Mutations in a nanobody directed at a thioredoxin-like protein

The target is a thioredoxin-like fold domain-containing protein from unclassified Gammaproteobacteria.

Target sequence: MHIRFVKKIKADGNPCRKCIEVEQRLKDAGLLSRIDQIVIADETDLQSEGMRLAREYKVETAPFFIVENDAGETMVYTIFLKFLKEVLQPELTQKHHVSS

Starting nanobody, numbered sequentially along the chain: QVQLQESGGGLVQAGGSLRLSCKASGITISDFIMTWYRQAPGKERELVALIDSGGYTFTVDSVKGRFTISRDNVQNTVYLEMNNLKPEDTAVYYCNAVNFDRGLNYWGQGTQVTVSS

Folding the sequences together gives this model.
């Protein structure tokens, strides 16, 4: 399984705040090592790898995760908590979500 | 004024159970990702468990199967049910509330949990 974490740098040169918070939460949970590659989507450089990936997968938000399984199937996650449950904690994903 | 007030900590023997509560005022917890963190002396703060606005939960591997996060939206309270406690669970436990889209991040004062062998 191969996991790419795509972070945005905004047109003003500052990192997106949600990207900072999501990365910090991965670090605080001891999960940052589960990320195989960090990719930058630089809004001032439309040819940056992250901007190309955003266009390829038609993603308009940041951050997002690109997950490739061993069978070569690719899943894109734009919702952090869904990524945690379905990719990083698969033992809990066999249960359906309990409505609240 | 936003306030997160943790309670339910204390001294417990190994193998015992505690339930922590985090009562919020000034925010509606269902609009936030609610997270329990802990910090032991001399160690970095670590994330333990979280619950999002839709009720999805996540628990780190070191406490998986032993700790359960839940919430009561009517009481505006988040819980951490801790079972089969071990001495390495000894820490100050903090409640955290985050709304990424609004740029809001709030912390409680913490509650001490001490697990004796």
């Amino acid at each position: 399984m191969h996991i790419r974490f795509v972070k945005k740098i905004k047109a003003d040169g500052n990192p997106c705040r949600k990207c900072i918070e999501v990365e910090q939460r991965l670090k605080d949970a001891g999960l940052l090592s589960r990320i195989d590659q960090i990719v930058i989507a630089d809004e001032t450089d439309l040819q940056s790898e992250g901007m190309r990936l955003a266009r390829e997968y038609k993603v308009e938000t940041a951050p997002f995760f690109i997950v490739e399984n061993d069978a070569g199937e690719t899943m894109v996650y734009t919702i952090f908590l869904k990524f945690l449950k379905e990719v990083l904690q698969p033992e809990l994903t066999q249960k359906h979500h309990v409505s609240s | 004024q936003v306030q997160l007030q943790e309670s339910g900590g204390g001294l417990v023997q190994a193998g015992g159970s505690l339930r922590l509560s985090c009562k919020a005022s000034g925010i509606t917890i269902s609009d936030f990702i609610m997270t329990w963190y802990r910090q032991a002396p001399g160690k970095e703060r670590e994330l333990v468990a979280l619950i999002d606005s839709g009720g999805y939960t996540f628990t780190v591997d070191s406490v998986k199967g032993r700790f359960t996060i839940s919430r009561d939206n009517v009481q505006n309270t988040v819980y951490l049910e801790m079972n089969n406690l071990k001495p390495e669970d000894t820490a100050v436990y903090y409640c955290n509330a985050v709304n990424f889209d609004r740029g809001l991040n709030y912390w409680g004062q913490g509650t001490q949990v001490t697990v004796s062998s």

All structures and effects described here come from comparing computed models of the complex, and none has been measured.

The first variant changes phenylalanine 100 to leucine and aspartate 101 to glycine in the binder's CDR3, and is predicted to impair binding. Originally, Phe100 rests against target Lys18, Glu21, Val22 and Arg25, while Asp101 grazes Lys18. The variant cannot be placed reliably on the target, so its contacts are unknown, and neither mutation can be blamed alone. The starting design is retained.

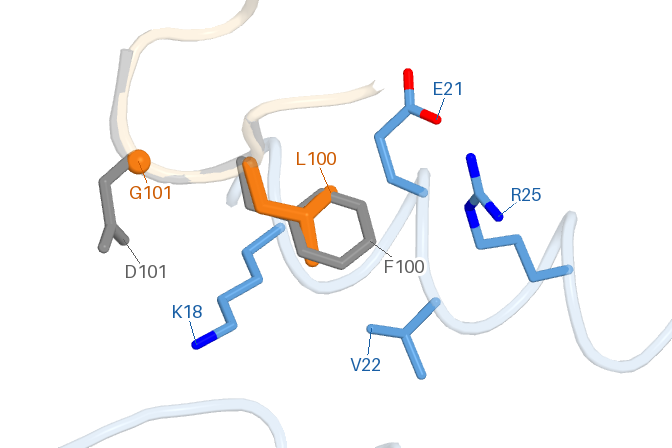
Phenylalanine 100 to leucine and aspartate 101 to glycine, overlaid on the earlier pose, with old side chains gray, new ones orange, and target Lys18, Glu21, Val22 and Arg25 blue. Throughout, dashed lines are the polar contacts of just the one model drawn; the discussion ignores those that don't recur across predictions.

With valine 98 to leucine, also in CDR3, affinity is estimated to be higher than that of the starting design. Val98 contacts target Arg25, whereas Leu98 reaches both Arg25 and Glu21, although binder Phe100 loses its contact with Arg25. The longer side chain probably covers more of the nonpolar stems of these charged helix residues. Leu98 is carried forward.

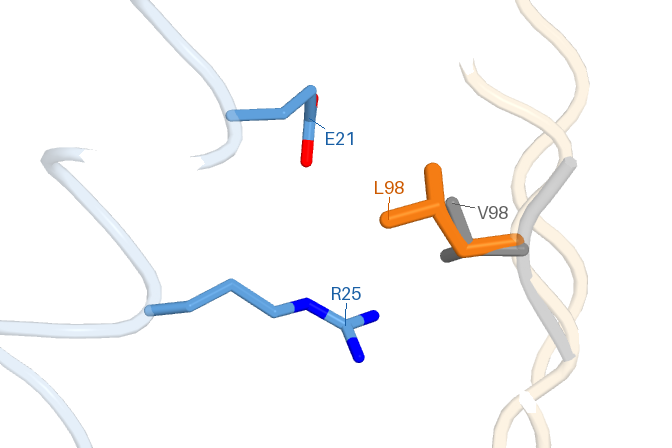
Valine 98 to leucine, beside target Glu21 and Arg25.

Following tyrosine 56 to leucine in CDR2, predicted affinity increases greatly over the best design so far. The tyrosine lies against target Lys85, while the leucine settles against target Leu81. A compact aliphatic group may fit this hydrophobic part of the helix better than a broad ring. Leu56 is kept.

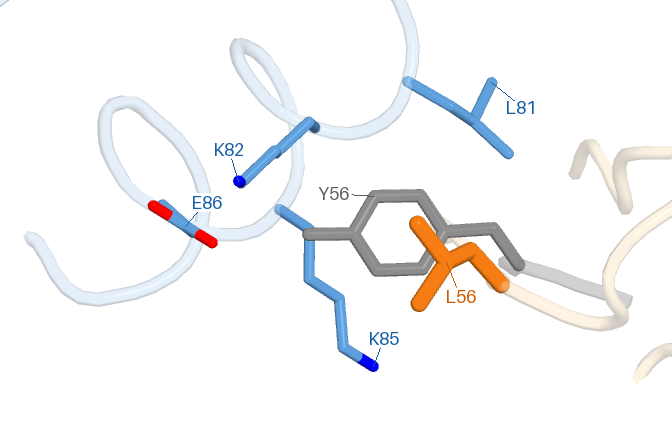
Tyrosine 56 to leucine, with target Leu81, Lys82, Lys85 and Glu86.

The neighboring mutation, threonine 57 to aspartate, is worth a look because it is expected to improve binding. The backbone at this position already forms a hydrogen bond with target Lys85. Aspartate preserves that bond and adds a salt bridge to the same lysine, which plausibly accounts for the gain. Asp57 joins the design.

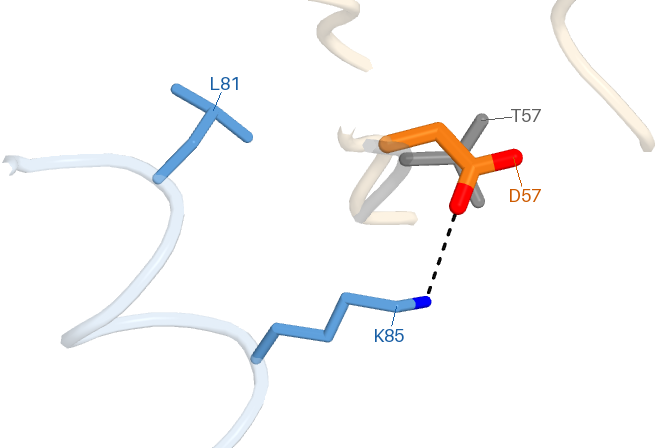
Threonine 57 to aspartate, near target Leu81 and Lys85.

For phenylalanine 100 to glutamine in CDR3, estimated affinity is lower than that of the best design so far. Glutamine stays against target Lys18 and hydrogen bonds to Glu21, but gives up the ring's packing with Glu21 and Val22. Elsewhere, binder Asp61 gains a hydrogen bond to target Gln89, and binder Asp101 a salt bridge to Lys18. These polar additions apparently fail to replace the lost nonpolar contact, and Phe100 stays.

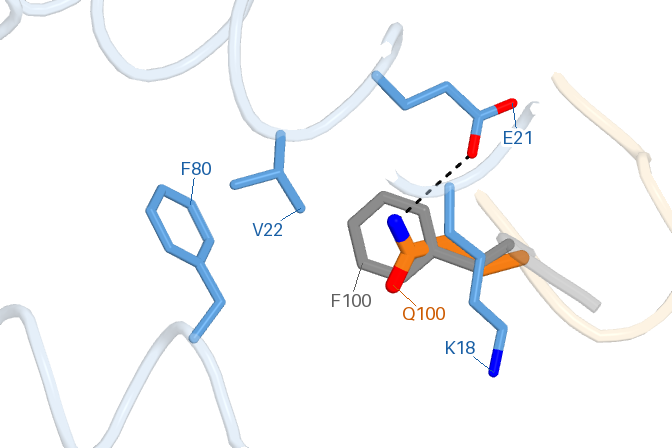
Phenylalanine 100 to glutamine, among target Lys18, Glu21, Val22 and Phe80.

After phenylalanine 100 to aspartate, modelled affinity decreases relative to the best design so far. Asp100 touches target Lys18 and makes a backbone hydrogen bond to Arg17, but no longer covers Glu21 or Val22. Binder Tyr37 also loses its hydrogen bond to target Asp28. A short, charged group seems poorly suited to this patch, particularly with the acidic Glu21 nearby, and the mutation is dropped.

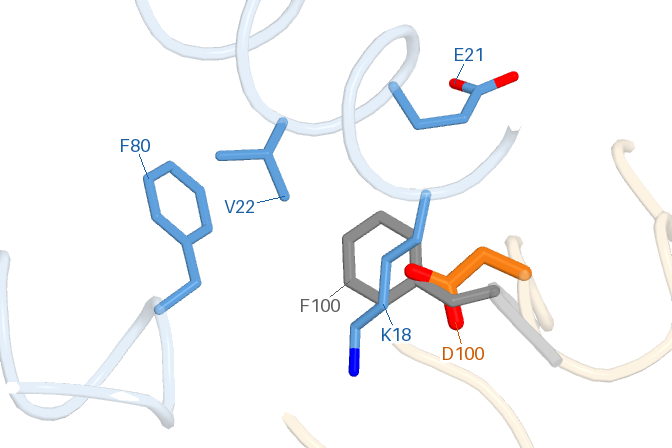
Phenylalanine 100 to aspartate, among target Lys18, Glu21, Val22 and Phe80.

Leucine 56 to phenylalanine in CDR2 deserves attention because it is predicted to impair binding severely. In the best design so far, Leu56 contacts target Leu81 and Lys82. Phenylalanine retains only Leu81, and the adjacent binder Asp57 loses its backbone hydrogen bond to target Lys85. Together with the earlier tyrosine, this suggests that an aromatic ring fits badly here, however hydrophobic it is. Leu56 remains.

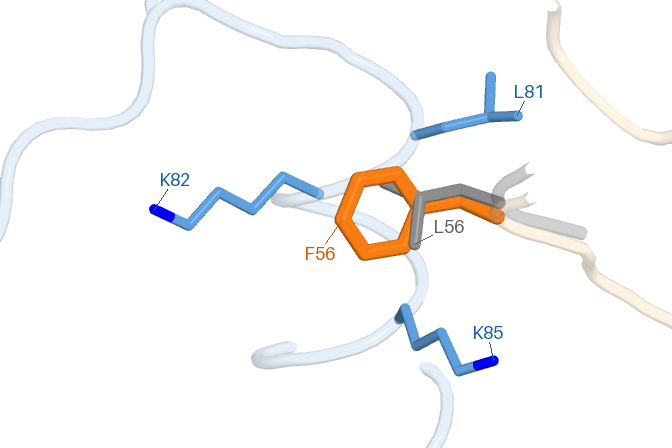
Leucine 56 to phenylalanine, with target Leu81, Lys82 and Lys85.

The serine 30 to asparagine variant, altered in CDR1, has an estimated affinity close to that of the best design so far. Neither residue makes a consistent contact with the target, which probably explains why the exchange is tolerated. A hydrogen bond appears between binder Asp61 and target Gln89 without evident benefit, and the mutation is not adopted.

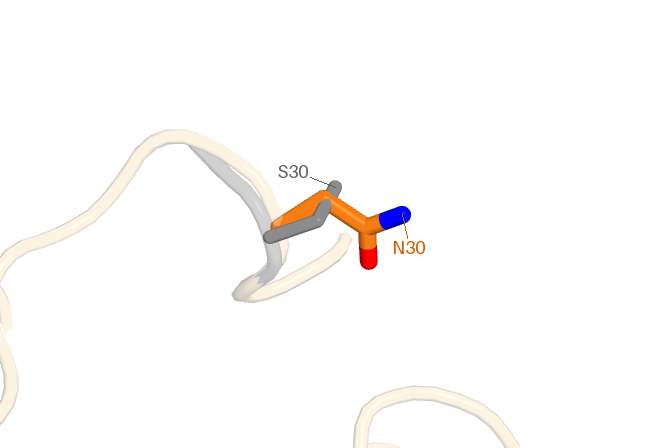
Serine 30 to asparagine, with no target residue near enough to be drawn.

On mutation of phenylalanine 58 to arginine in CDR2, computed affinity falls far below that of the best design so far. Phe58 lies against target Leu31, Leu84 and Gln89, joining parts of the target that are distant in sequence. The variant yields no dependable binding geometry, but a charged group would be expected to substitute poorly for a ring beside two leucines. Phe58 is retained.

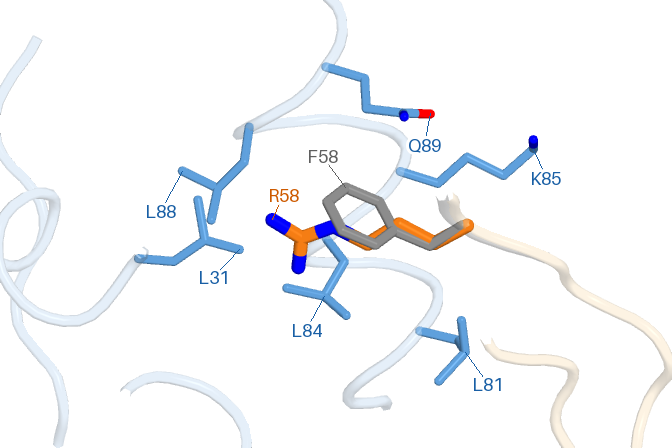
Phenylalanine 58 to arginine, overlaid on the earlier pose, with target residues including Leu31, Leu84 and Gln89.

Leucine 56 to valine is of interest because it leaves predicted binding about where it was. Valine keeps the contact with target Leu81 and exchanges Lys82 for Lys85, while binder Ile33 gains contact with Leu81. This CDR2 site thus appears to accept a smaller aliphatic side chain. With no clear gain, the design keeps Leu56.

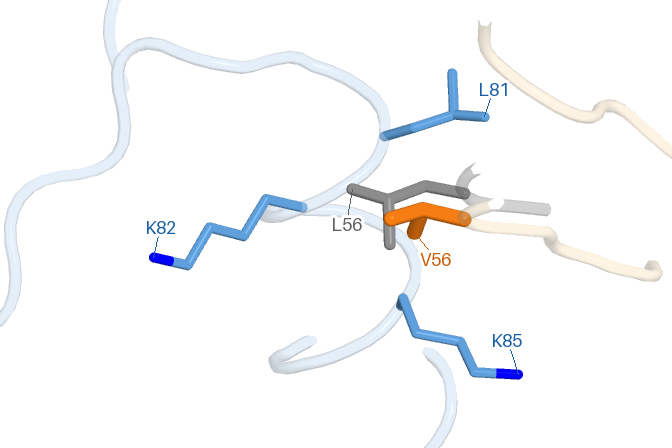
Leucine 56 to valine, with target Leu81, Lys82 and Lys85.

For aspartate 52 to histidine in CDR2, affinity is estimated to be far lower than that of the best design so far. Both residues sit against target Leu81, so the contacts do not explain the loss. The bulkier ring or the removal of a negative charge could be responsible. Asp52 stays.

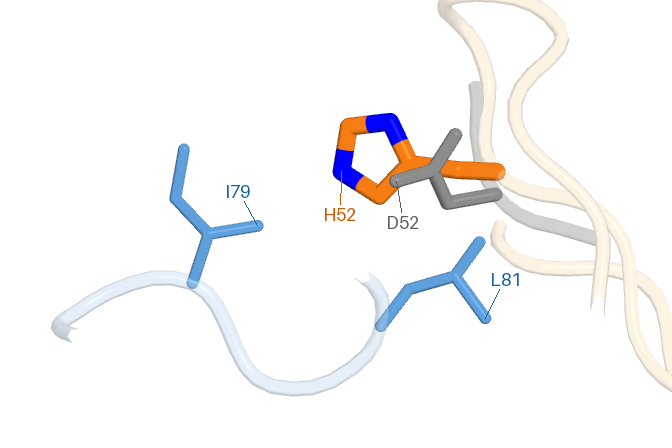
Aspartate 52 to histidine, beside target Ile79 and Leu81.

Following leucine 50 to phenylalanine, also in CDR2, predicted affinity drops sharply from that of the best design so far. Leu50 contacts target Leu81, and the ring extends to Phe80 and Leu84 as well. Touching more of the target need not mean fitting it better, and the larger residue may crowd the helix. Leu50 is kept.

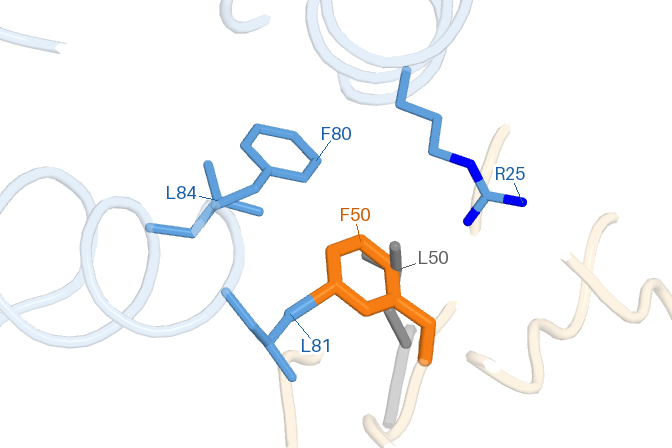
Leucine 50 to phenylalanine, with target Arg25, Phe80, Leu81 and Leu84.

Asparagine 105 to glutamate in CDR3 is worth a look because it hardly moves predicted binding. The asparagine only brushes target Glu21 and Arg25. Glutamate forms a salt bridge with Arg25 but also brings its charge close to that of Glu21. Meanwhile, binder Thr35 loses its hydrogen bond to Arg25, and binder Asp61 gains one to target Gln89. The gains and costs may cancel, and the mutation is set aside.

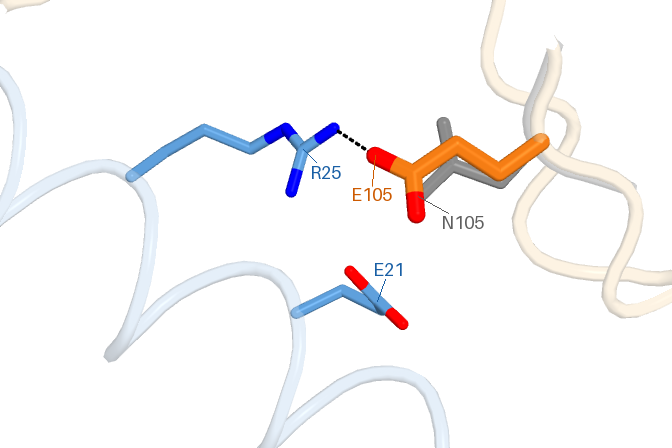
Asparagine 105 to glutamate, near target Glu21 and Arg25.

The phenylalanine 58 to leucine variant has an estimated affinity far below that of the best design so far. Its position on the target is uncertain, so the fate of the ring's contacts with target Leu31, Leu84 and Gln89 is unknown. Since leucine and arginine both fare badly, this CDR2 site seems to need the size or flat shape of the ring, beyond hydrophobicity alone. Phe58 remains.

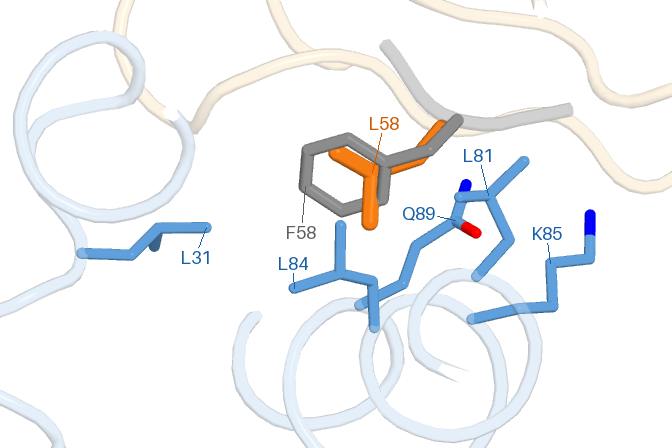
Phenylalanine 58 to leucine, overlaid on the earlier pose, with target Leu31, Leu81, Leu84, Lys85 and Gln89.

After leucine 98 to phenylalanine together with arginine 102 to leucine, both in CDR3, modelled affinity decreases relative to the best design so far. Position 98 still rests on target Glu21 and Arg25, position 102 still only skims Arg17, and binder Asp61 gains a hydrogen bond to target Gln89. These contacts do not account for the decline, nor can it be assigned to one mutation. Both are discarded.

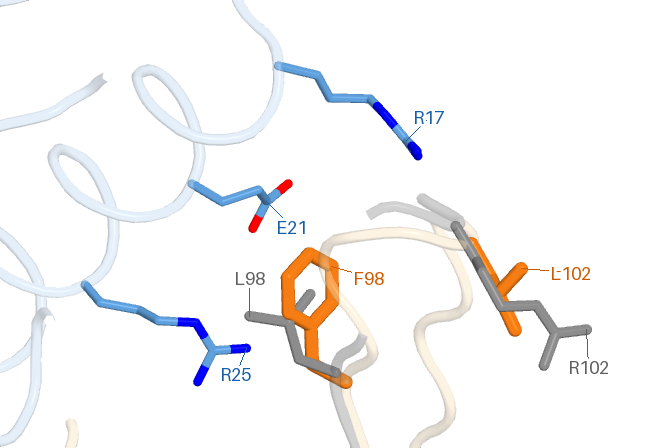
Leucine 98 to phenylalanine and arginine 102 to leucine, with target Arg17, Glu21 and Arg25.

Pairing leucine 56 to methionine in CDR2 with phenylalanine 100 to leucine in CDR3 merits attention because it leaves predicted binding about the same. Met56 keeps the contacts with target Leu81 and Lys82 and adds Lys85. Leu100 covers target Lys18, Glu21 and Val22 as the ring does, and binder Asp101 gains a salt bridge with Lys18. Both sites may tolerate these nonpolar replacements, although a gain at one could hide a loss at the other. Neither is adopted.

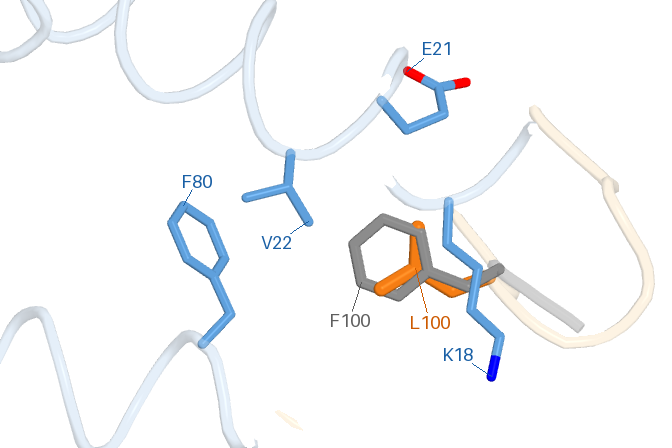
Phenylalanine 100 to leucine, among target Lys18, Glu21, Val22 and Phe80.

For aspartate 57 to leucine in CDR2, affinity is estimated to be far lower than that of the best design so far. Asp57 holds target Lys85 through a salt bridge and a backbone hydrogen bond, whereas leucine makes neither and only grazes the lysine. Binder Leu47 also loses contact with target Arg25. The result supports the inference that pairing with Lys85 matters, and Asp57 stays.

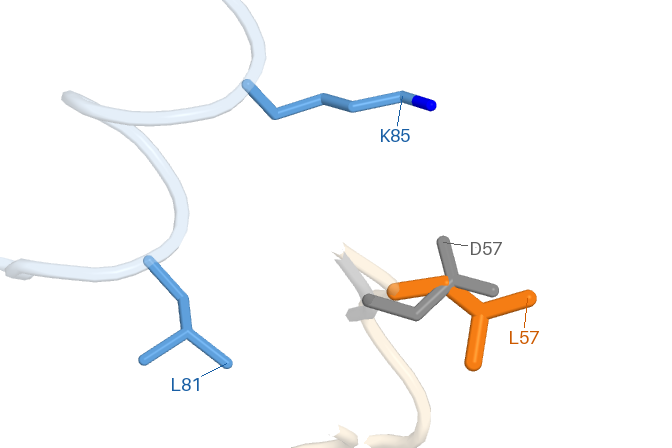
Aspartate 57 to leucine, near target Leu81 and Lys85.

Following isoleucine 33 to leucine in CDR1 and arginine 102 to threonine in CDR3, predicted affinity increases over the best design so far. Ile33 lightly touches target Arg25, and Leu33 brushes Leu81 as well. Where Arg102 only skims target Arg17, Thr102 forms a backbone hydrogen bond to it, although binder Thr35 loses its bond to Arg25. The new bond and the removal of a positive charge near Arg17 may help, but neither mutation can be credited alone. Both are kept.

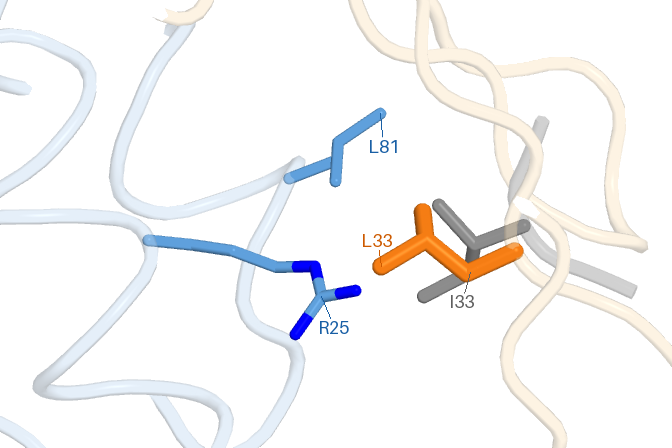
Isoleucine 33 to leucine, with target Arg25 and Leu81.

This variant is the best design overall. It differs from the start by Leu33, Leu56, Asp57, Leu98 and Thr102, has a confidently modelled interface, and is predicted to bind far better than the starting nanobody.

Final nanobody: QVQLQESGGGLVQAGGSLRLSCKASGITISDFLMTWYRQAPGKERELVALIDSGGLDFTVDSVKGRFTISRDNVQNTVYLEMNNLKPEDTAVYYCNALNFDTGLNYWGQGTQVTVSS

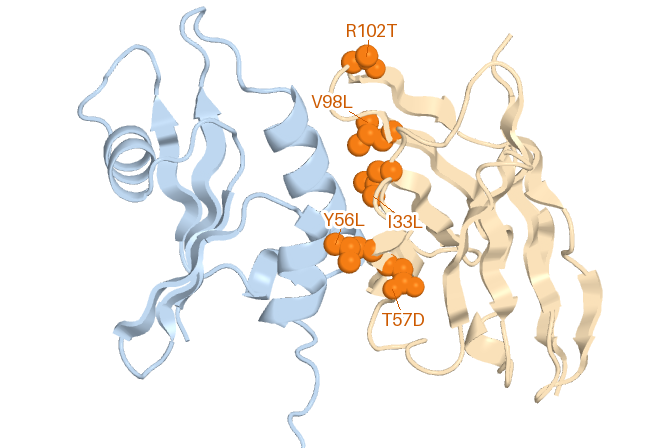
The final complex, with the target pale blue, the binder pale orange, and the side chains that differ from the start as orange spheres.

The predictions favor a binder whose CDR2 fits closely against the target helix bearing Leu81, Leu84 and Lys85. That means phenylalanine at 58, aspartate at 57 to pair with Lys85, leucine at 50, aspartate at 52, and an aliphatic residue such as leucine or valine at 56. In CDR3 they favor leucine at 98 and a sizeable nonpolar residue at 100, together covering target Lys18, Glu21, Val22 and Arg25, while binder Leu33 and Thr102 are supported only as a pair. Binder Tyr37 and Leu47 hydrogen bond to target Asp28, binder Thr59 and Asp61 to target Gln89, and binder Asn96 to target Arg25, though no variant tests these positions. The predictions disfavor aromatic rings at 50 and 56, histidine at 52, leucine at 57, leucine or arginine at 58, and glutamine or aspartate at 100.